The target is the threonyl/alanyl tRNA synthetase SAD domain-containing protein from Bacteroidales; the sequence used may be one domain of it. The starting design is an antibody Fv, with a heavy chain (HC) and a light chain (LC). Residues are numbered sequentially along each chain, not by an antibody scheme.

Target sequence: MGEKDYDPVMHTAEHLVNGTIARMLGCGRAFSTHIEKKKSKCDFRFPRNLTPEELERVEQTVNSQIAAKLGVRDELLSPDEAGARYSLERLPEGAESVRIVHIGDYDACPCIGSHVTNTAEIPPVSIISSDCTDGVLRVRFKFRKN

Starting design, HC then LC: VH: QVQLVQSGAEVKKPGSSVKVSCKASGGFDPGFSISWVRQAPGQGLEWMGWIGVPIGITNYAQKFQGRVIITADESSNTAYMELNSLKSEDTAVYYCAKLLSLAFPFGSGSNDDDSAIWGQGTMVTVSS VL: DIVLTQTPLSLPVSLGDQASISCRSSQSLLESDENSYFHWYLQKPGQSPKLLIYKARYRASGVPDRFSGSGSGTDFTLKISRVEAEDLGVYFCSQEGLPGRTTFGAGTKLELK

Backbone model:
């Protein structure tokens, strides 16, 4: 819980950013994430940096899902069921279930932290920057300031 | 269920170009992607390239780099593959497909995300 | 550049036989999540390919349980416990990697003796 004691709003925004990038680039979900109250970052396996225009399209797509007011729900699956559909990196030994967090029909992934119940609770996201070194694309984001 | 419906068969002369369309009849989810795969008569499957929408990022097989252009139109839910400088060995059935990918979250059974979706194929014949 | 090598290229069978098809990758396909993003397709004459097995071992929706997949890393196997007439056709292995890039094996024709 300590390292997963994220703000639910930023945690759910991270799912949207992560899932959107994975969809658009075909690169799989982030293998490393760092979620903080004001700024977050996700690391993806991808062979190049993104252009400013590409980052803008990611931001627009994330914000379109926020504006769509998608319901956020979870379900519990057995490890076998979850493994058929999702990437399962680290389960506690003897785990009986895997929690899957769904954002509408747009995104789904295993997660144990707190989330909002609807994307309407998320302020618009700003994609700050990205860089790519040795096949690792790092994308940084925050909430848009008023 | 999403279906991929491709444009009809074409007969082309060497040196010309062909542009094949691929429409998602149920619409695409945001962030969809499409691969193009061809199959010459009696031969195996050959991946040509891929497009990720809405960004429009493309990735092409080296063999086709410089001759293939893959595009998409979000408003019509249609992807296109254009192959230039046609030769007789480009005679093949051309498929569009939503293939499984590392990026694609396996999700609800309603999208049937654990299935690849293939168009019906478009025969392109290149002859003089 | 990943190469998938299928064996055999042709597999004559009688209905009811057990069949086994192999595919070897030139590089390990094992990802950090311990999955191999490796798949099997069946293409019947005049049809588009259809997914049979994904992530090496999971059956796609509607695929009978006589089909099973195994392997990880570099060596993969598709087995059919009892071949039926509807199983005849060409089987392709495939893998996927960075972004959208897909490789197919040359195919294995399952045909009647």
């Amino acid at each position: 819980m300590g390292e997963k004691d994220y703000d639910p709003v930023m945690h759910t925004a991270e799912h949207l950013v992560n899932g959107t990038i994975a969809r658009m680039l075909g690169c799989g979900r982030a293998f490393s994430t760092h979620i903080e109250k004001k700024k977050s970052k996700c690391d993806f396996r991808f062979p190049r940096n993104l252009t400013p225009e590409e980052l803008e399209r990611v931001e627009q797509t994330v914000n379109s899902q926020i504006a769509a007011k998608l319901g956020v729900r979870d379900e519990l699956l057995s490890p076998d069921e979850a493994g058929a559909r999702y990437s399962l990196e680290r389960l506690p030994e003897g785990a009986e279930s895997v929690r899957i967090v769904h954002i509408g029909d747009y995104d789904a992934c295993p997660c144990i932290g707190s989330h909002v119940t609807n994307t309407a609770e998320i302020p618009p996201v700003s994609i700050i920057s990205s860089d790519c070194t040795d096949g690792v694309l790092r994308v940084r984001f925050k909430f848009r300031k008023n | 269920q999403v279906q991929l419906v491709q444009s009809g068969a074409e007969v082309k002369k060497p040196g010309s170009s062909v542009k094949v369309s691929c429409k998602a009849s149920g619409g695409f989810d945001p962030g969809f992607s499409i691969s193009w795969v061809r199959q010459a008569p009696g031969q195996g499957l050959e991946w040509m390239g891929w497009i990720g929408v809405p960004i429009g990022i493309t990735n092409y097989a080296q063999k086709f780099q410089g001759r293939v252009i893959i595009t998409a139109d979000e408003s019509s839910n249609t992807a296109y593959m254009e192959l230039n400088s046609l030769k007789s060995e480009d005679t093949a059935v051309y498929y569009c497909a939503k293939l499984l990918s590392l990026a694609f979250p396996f999700g609800s059974g309603s999208n049937d995300d654990d299935s690849a979706i293939w168009g019906q194929g478009t025969m392109v014949t290149v002859s003089s | 550049d990943i190469v998938l090598t299928q064996t055999p290229l042709s597999l004559p069978v009688s209905l009811g036989d057990q069949a086994s098809i192999s595919c070897r990758s030139s590089q390990s396909l094992l990802e950090s999540d311990e999955n191999s993003y490796f798949h099997w397709y069946l293409q019947k004459p005049g049809q588009s390919p259809k997914l049979l097995i994904y992530k090496a071992r999971y059956r796609a929706s509607g695929v009978p349980d006589r089909f099973s997949g195994s392997g990880s890393g570099t060596d993969f196997t598709l087995k059919i416990s009892r071949v039926e007439a509807e199983d005849l056709g060409v089987y392709f292995c495939s893998q996927e990697g960075l972004p959208g890039r897909t490789t197919f094996g040359a195919g294995t024709k399952l045909e009647l003796k």

Every structure here, and the direction of every binding change, is a computational prediction that no measurement has confirmed.

In the starting model, HC covers a helical surface of the target. P54 and I55 in CDR-H2 lie against M24, with P54 also reaching R57 and I55 reaching E54, while I57 contacts L25. W50 and A103 sit over G26, F106 in CDR-H3 rests on R85, and framework E74 forms a salt bridge with R57. In CDR-H1, the backbone of P30 hydrogen-bonds to R23 and its ring touches Y106. LC takes the neighboring surface: Y58 lies on G83 and A84, the K55 side chain hydrogen-bonds to the backbone of G83, D33 hydrogen-bonds to S87, and P99 meets G26.

Each design below is compared with the running best, which changes only when a design is superior.

### Design 1: LC Y58V

This swap, in CDR-L2, replaces an aromatic side chain with a small aliphatic one. It is inferior by the score, by a wide margin, and the starting design remains the running best. Y58 lies against target G83 and A84. With V58 the model finds no binding arrangement it trusts, so the new contacts cannot be read. A likely reason is that valine is too small to replace the ring's contact surface.

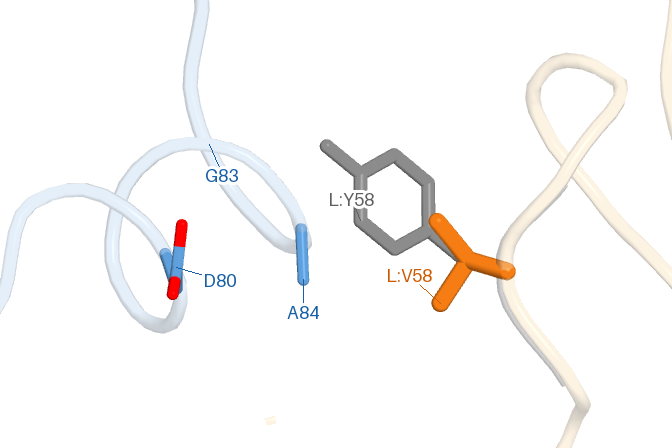
LC Y58V laid onto the earlier design's pose, with target D80, G83 and A84. Dashes in these pictures mark polar contacts in a single prediction; only those that persist from model to model count as bonds in the text.

### Design 2: HC S110E with LC P99L

One swap is in CDR-H3, the other in CDR-L3. Together they are superior by the score, and this design becomes the running best. HC residue 110 has no lasting contact with the target as serine or as glutamate. LC residue 99 moves from G26 to F46 and P47. Elsewhere, HC I57 also reaches F46 and LC K55 adds a side-chain hydrogen bond to the backbone of Y86, while HC P54 loses its packing against R57. Leucine's greater hydrophobic reach may help beside F46 and P47, but the swaps came together, so neither can be credited alone.

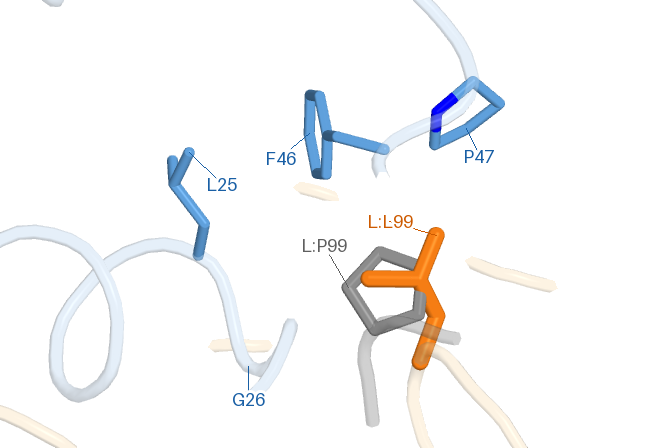
LC P99L, with target L25, G26, F46 and P47.

### Design 3: HC P54D with LC Y58R

Here an acidic residue enters CDR-H2 and a basic one enters CDR-L2. Computed binding goes down sharply, and the running best stands. Before the swaps, HC P54 packs against M24 and its backbone hydrogen-bonds to R57, while LC Y58 covers G83 and A84. Afterward the model gives no reliable placement for either residue. Losing both nonpolar contacts may be the problem, though the pair does not show which swap matters more.

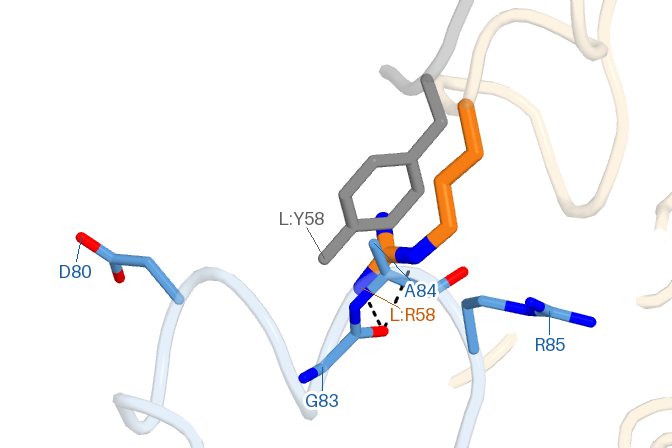
LC Y58R, with target D80, G83, A84 and R85.

### Design 4: LC S32T with LC Y58E

S32T is a small change in CDR-L1; Y58E puts a negative charge in CDR-L2. The predicted effect is strongly negative, and the running best is kept. S32 makes only a light contact with E89, which T32 does not keep. E58 still meets A84 but loses G83. The LC side-chain hydrogen bonds from Y54 to the backbone of A84 and from K55 to the backbone of Y86 also vanish. HC I57 trades F46 for E54, and HC I55 gains R57. The shared outcome cannot be pinned on one swap, but valine, arginine and glutamate at LC 58 all lack tyrosine's aromatic ring, and every design carrying one of them falls far behind.

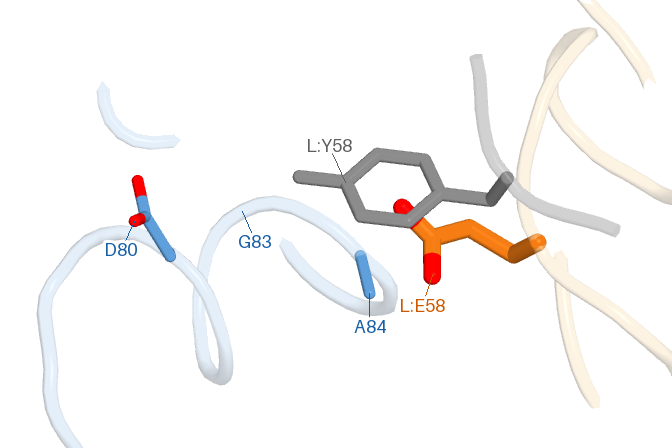
LC Y58E, with target D80, G83 and A84.

### Design 5: HC I55F

This single swap in CDR-H2 exchanges a branched aliphatic side chain for an aromatic one. It is predicted to improve binding, and it becomes the running best. I55 touches L25 and E54; F55 keeps both and adds M24, R57 and V58. Neighboring P54 now packs against R57 but gives up its backbone hydrogen bond to that residue. The larger phenylalanine probably helps by covering more of this helical surface.

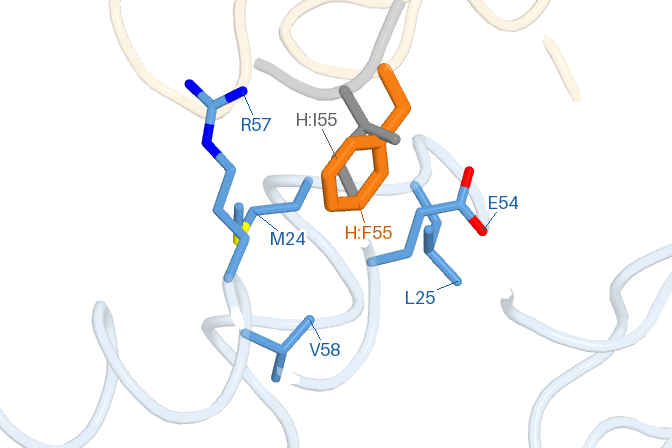
HC I55F, with target M24, L25, E54, R57 and V58.

### Design 6: HC P30I

In CDR-H1, proline gives way to isoleucine. Computed binding goes up, and this design takes over as the running best. In the previous model P30 only grazes R23. I30 forms a backbone hydrogen bond to R23, while its side chain settles against M24, T61 and Y106. Isoleucine's larger hydrophobic side chain plausibly accounts for the added packing.

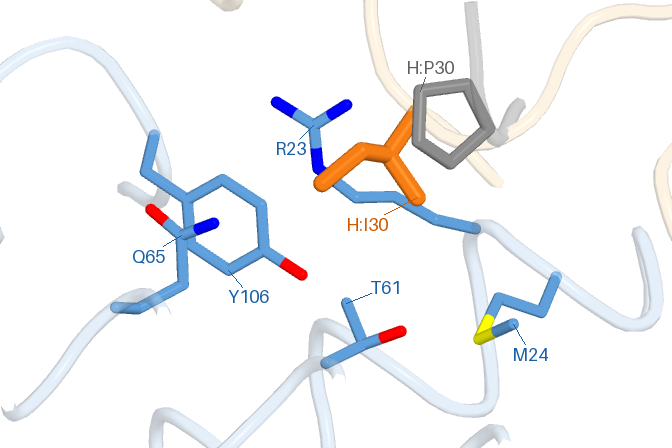
HC P30I, with target R23, M24, T61, Q65 and Y106.

### Design 7: HC G109S

A small polar side chain is added in CDR-H3. The score is essentially unchanged, so the running best stays. G109 has no lasting contact with the target, and S109 makes only a glancing one with D105. HC I30 loses its contact with Y106 in this model. The new contact is perhaps too slight to count.

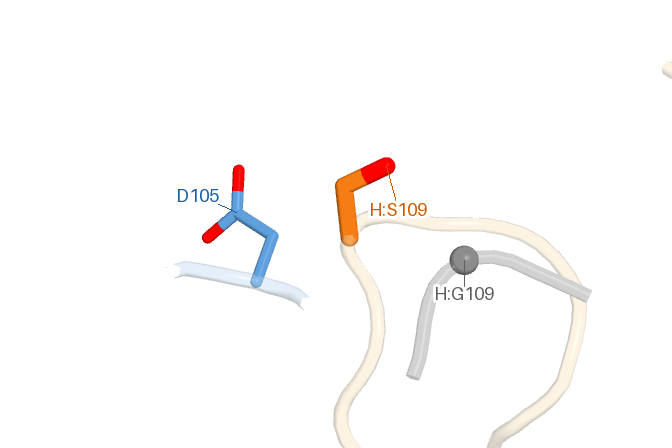
HC G109S, with target D105.

### Design 8: LC D33S

This CDR-L1 swap removes a negative charge. No real change is predicted, and the running best is retained. In that design D33 lightly touches R45 and E89; S33 keeps only the touch on R45. HC I30 again loses Y106. With so little contact at D33 to begin with, its charge may matter little here.

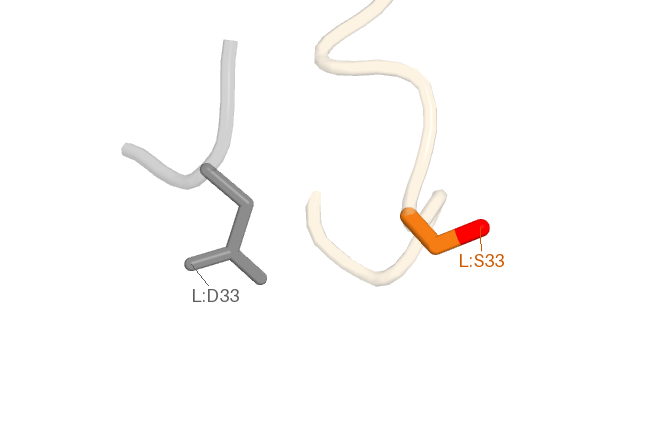
LC D33S, with the old binder laid onto the new pose and no target residue close enough to be drawn.

### Design 9: HC A103Y

A large aromatic residue replaces alanine in CDR-H3. By the score it is level with the running best, which stays in place. A103 packs against G26; Y103 keeps that contact and extends to C27 and G28. The contacts do not explain why this wider coverage brings no predicted gain.

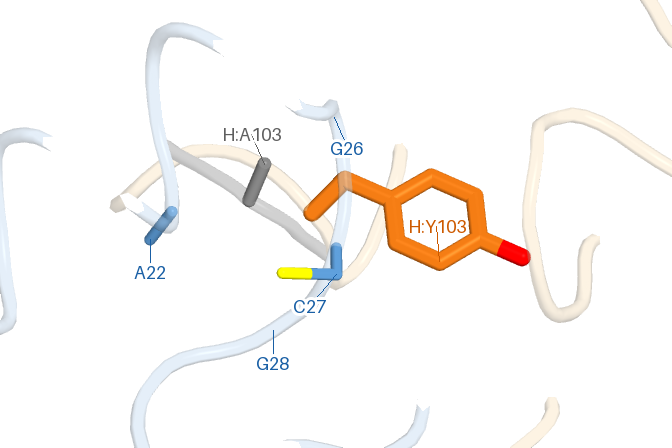
HC A103Y, with target A22, G26, C27 and G28.

### Design 10: LC Y54S

This framework position lies just before CDR-L2. Predicted binding holds steady after the swap, and the running best does not change. Y54 packs against A84, and its side chain hydrogen-bonds to the backbone of that residue. S54 merely brushes A84, while LC L98 gains a contact with R45. That gain may offset part of the loss, but the contacts do not settle it.

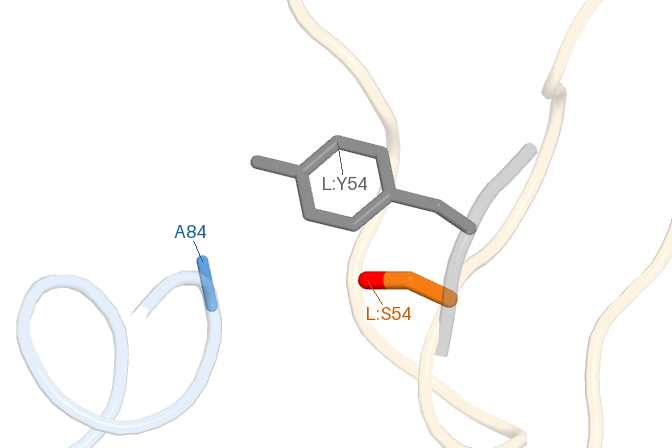
LC Y54S, with target A84.

### Design 11: HC F106L

In CDR-H3, an aromatic side chain becomes an aliphatic one. The predicted effect is neutral, and the running best remains. F106 packs against R85, whereas L106 has only light contact with R23 and R85. HC I30 loses Y106 and HC F104 loses R23, while LC L98 gains R45. Leucine is still hydrophobic, which may be enough at this position.

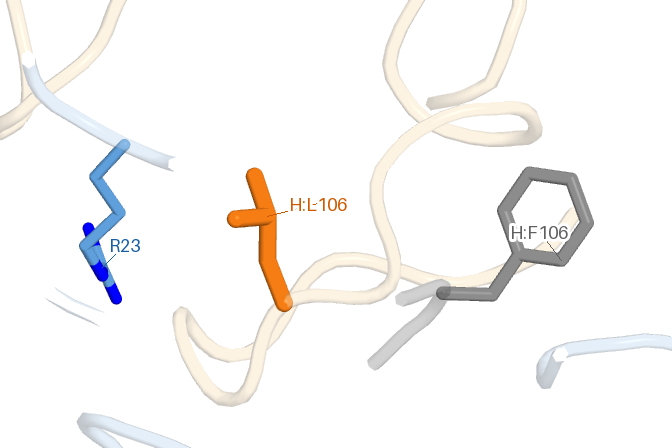
HC F106L, with the old binder laid onto the new pose and target R23 drawn.

### Design 12: HC G109S with LC D33N

The CDR-H3 serine returns, now paired with a neutral amide in CDR-L1. The pair scores about the same as the running best, which is kept. S109 has no lasting contact this time. N33 packs against R45, where D33 only grazes R45 and E89. The firmer contact does not register as a gain, and the model does not show why.

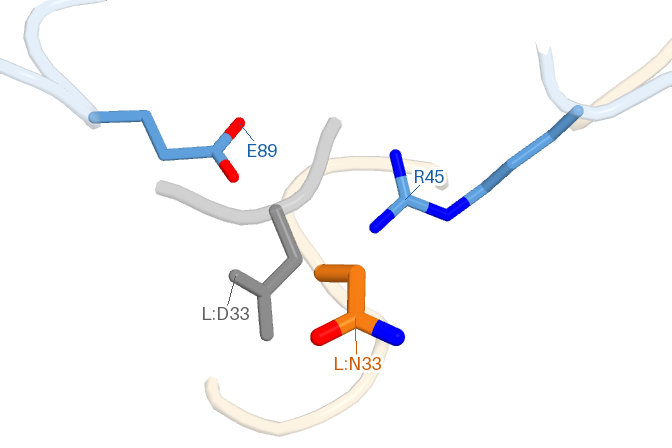
LC D33N, with target R45 and E89.

### Design 13: LC E34G

This CDR-L1 swap removes an entire acidic side chain. Computed binding barely moves, and the running best stands. E34 hydrogen-bonds to S87; G34 has no lasting contact. HC I30 also loses Y106, and HC F104 loses R23. The E34 hydrogen bond may therefore contribute little to predicted binding.

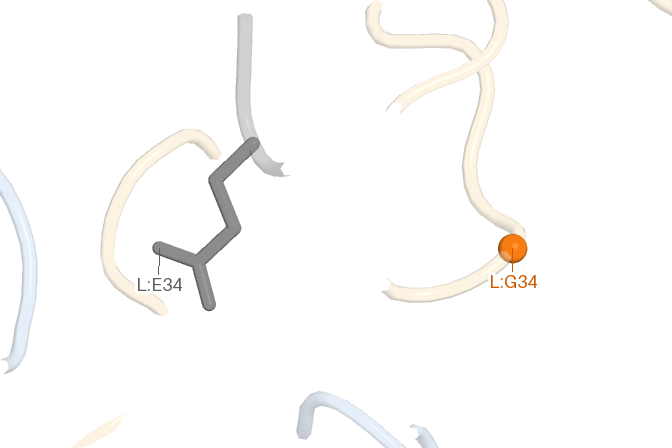
LC E34G, with the old binder laid onto the new pose and no target residue close enough to be drawn.

### Design 14: HC G107P with LC D33N

Proline enters CDR-H3 while asparagine again replaces D33 in CDR-L1. The score is flat, and the running best is unchanged. G107 skims D105; P107 instead forms a backbone hydrogen bond to R85. N33 has only a light contact with R45. The new hydrogen bond brings no visible benefit, and the contacts give no clear reason.

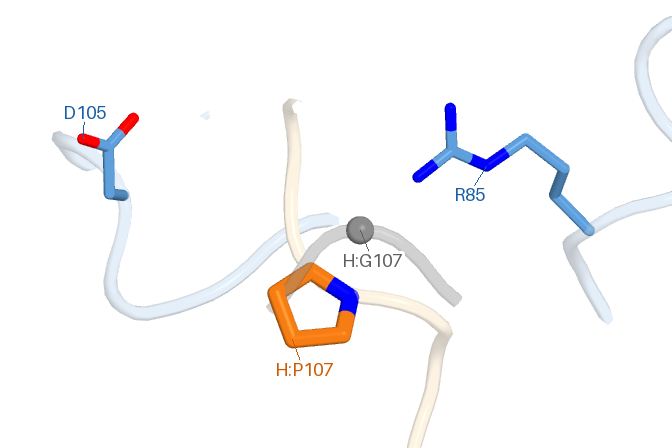
HC G107P, with target R85 and D105.

### Design 15: HC D113S

Late in CDR-H3, a negative charge is replaced by a small polar side chain. No meaningful difference is predicted, and the running best holds. D113 has no lasting contact, S113 only skims R85, and HC I30 loses Y106. The position probably sits too far from the main contacts to matter much.

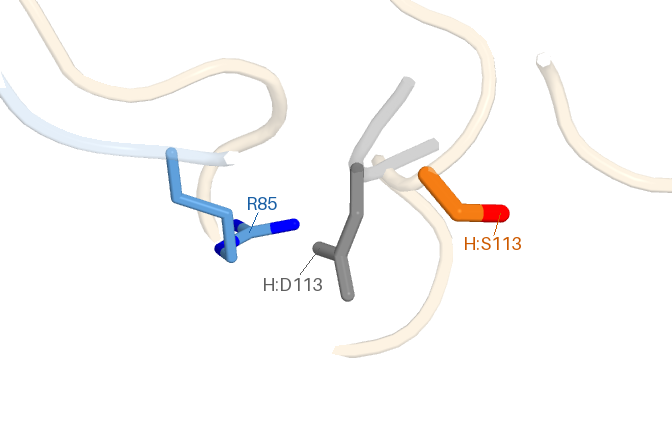
HC D113S, with target R85.

### Design 16: LC L99T

This single swap in CDR-L3 puts a smaller, more polar side chain in place of leucine. It is predicted to impair binding, so the running best is kept. L99 packs against F46 and P47; T99 loses both and only grazes G26. The likely cause is the loss of hydrophobic contact.

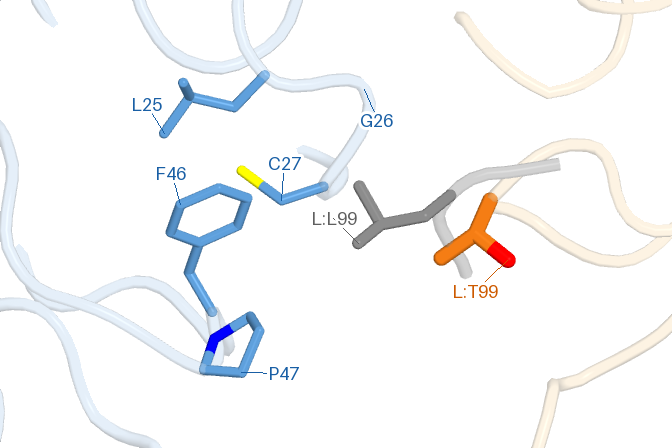
LC L99T, with target L25, G26, C27, F46 and P47.

### The overall best

The best design is the one reached with HC P30I. It also carries HC I55F, HC S110E and LC P99L, and it is far superior to the start by the score, with a confidently predicted interface.

Final design, HC then LC: VH: QVQLVQSGAEVKKPGSSVKVSCKASGGFDIGFSISWVRQAPGQGLEWMGWIGVPFGITNYAQKFQGRVIITADESSNTAYMELNSLKSEDTAVYYCAKLLSLAFPFGSGENDDDSAIWGQGTMVTVSS VL: DIVLTQTPLSLPVSLGDQASISCRSSQSLLESDENSYFHWYLQKPGQSPKLLIYKARYRASGVPDRFSGSGSGTDFTLKISRVEAEDLGVYFCSQEGLLGRTTFGAGTKLELK

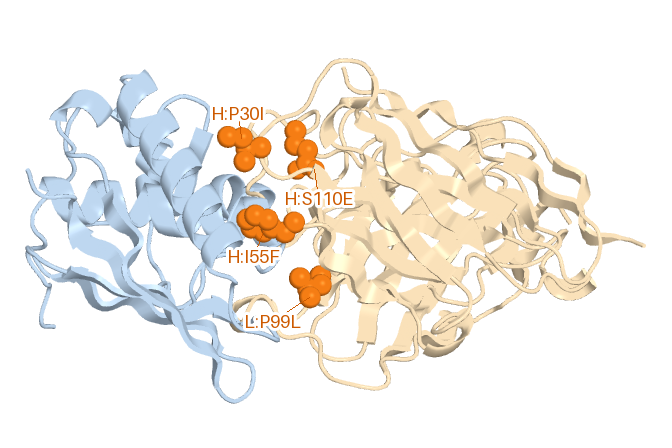
The whole final complex, with the target pale blue, the binder pale orange and the side chains that differ from the start as orange spheres.

### What this target wants from a binder

The predictions favor hydrophobic side chains over the helical surface around M24, L25 and R57. At HC 55, phenylalanine is preferred to isoleucine; at HC 30, isoleucine is preferred to proline. HC E74 adds a salt bridge with R57, though no swap tests it.

LC 58 calls for an aromatic side chain over G83 and A84. Valine alone is strongly unfavorable there, and arginine and glutamate fare just as badly, though each came with a second swap. LC 99 favors leucine against F46 and P47: threonine is worse, while the gain over proline arrived together with HC S110E.

The predictions advise against giving up these nonpolar contacts. Aspartate at HC 54 is also suspect, but it was tried only alongside LC Y58R. By contrast, the swaps tried at HC 103, 106, 107, 109 and 113, and at LC 33, 34 and 54, leave the score about level. Some of them add contacts, so a new contact alone is not a reason to expect tighter binding.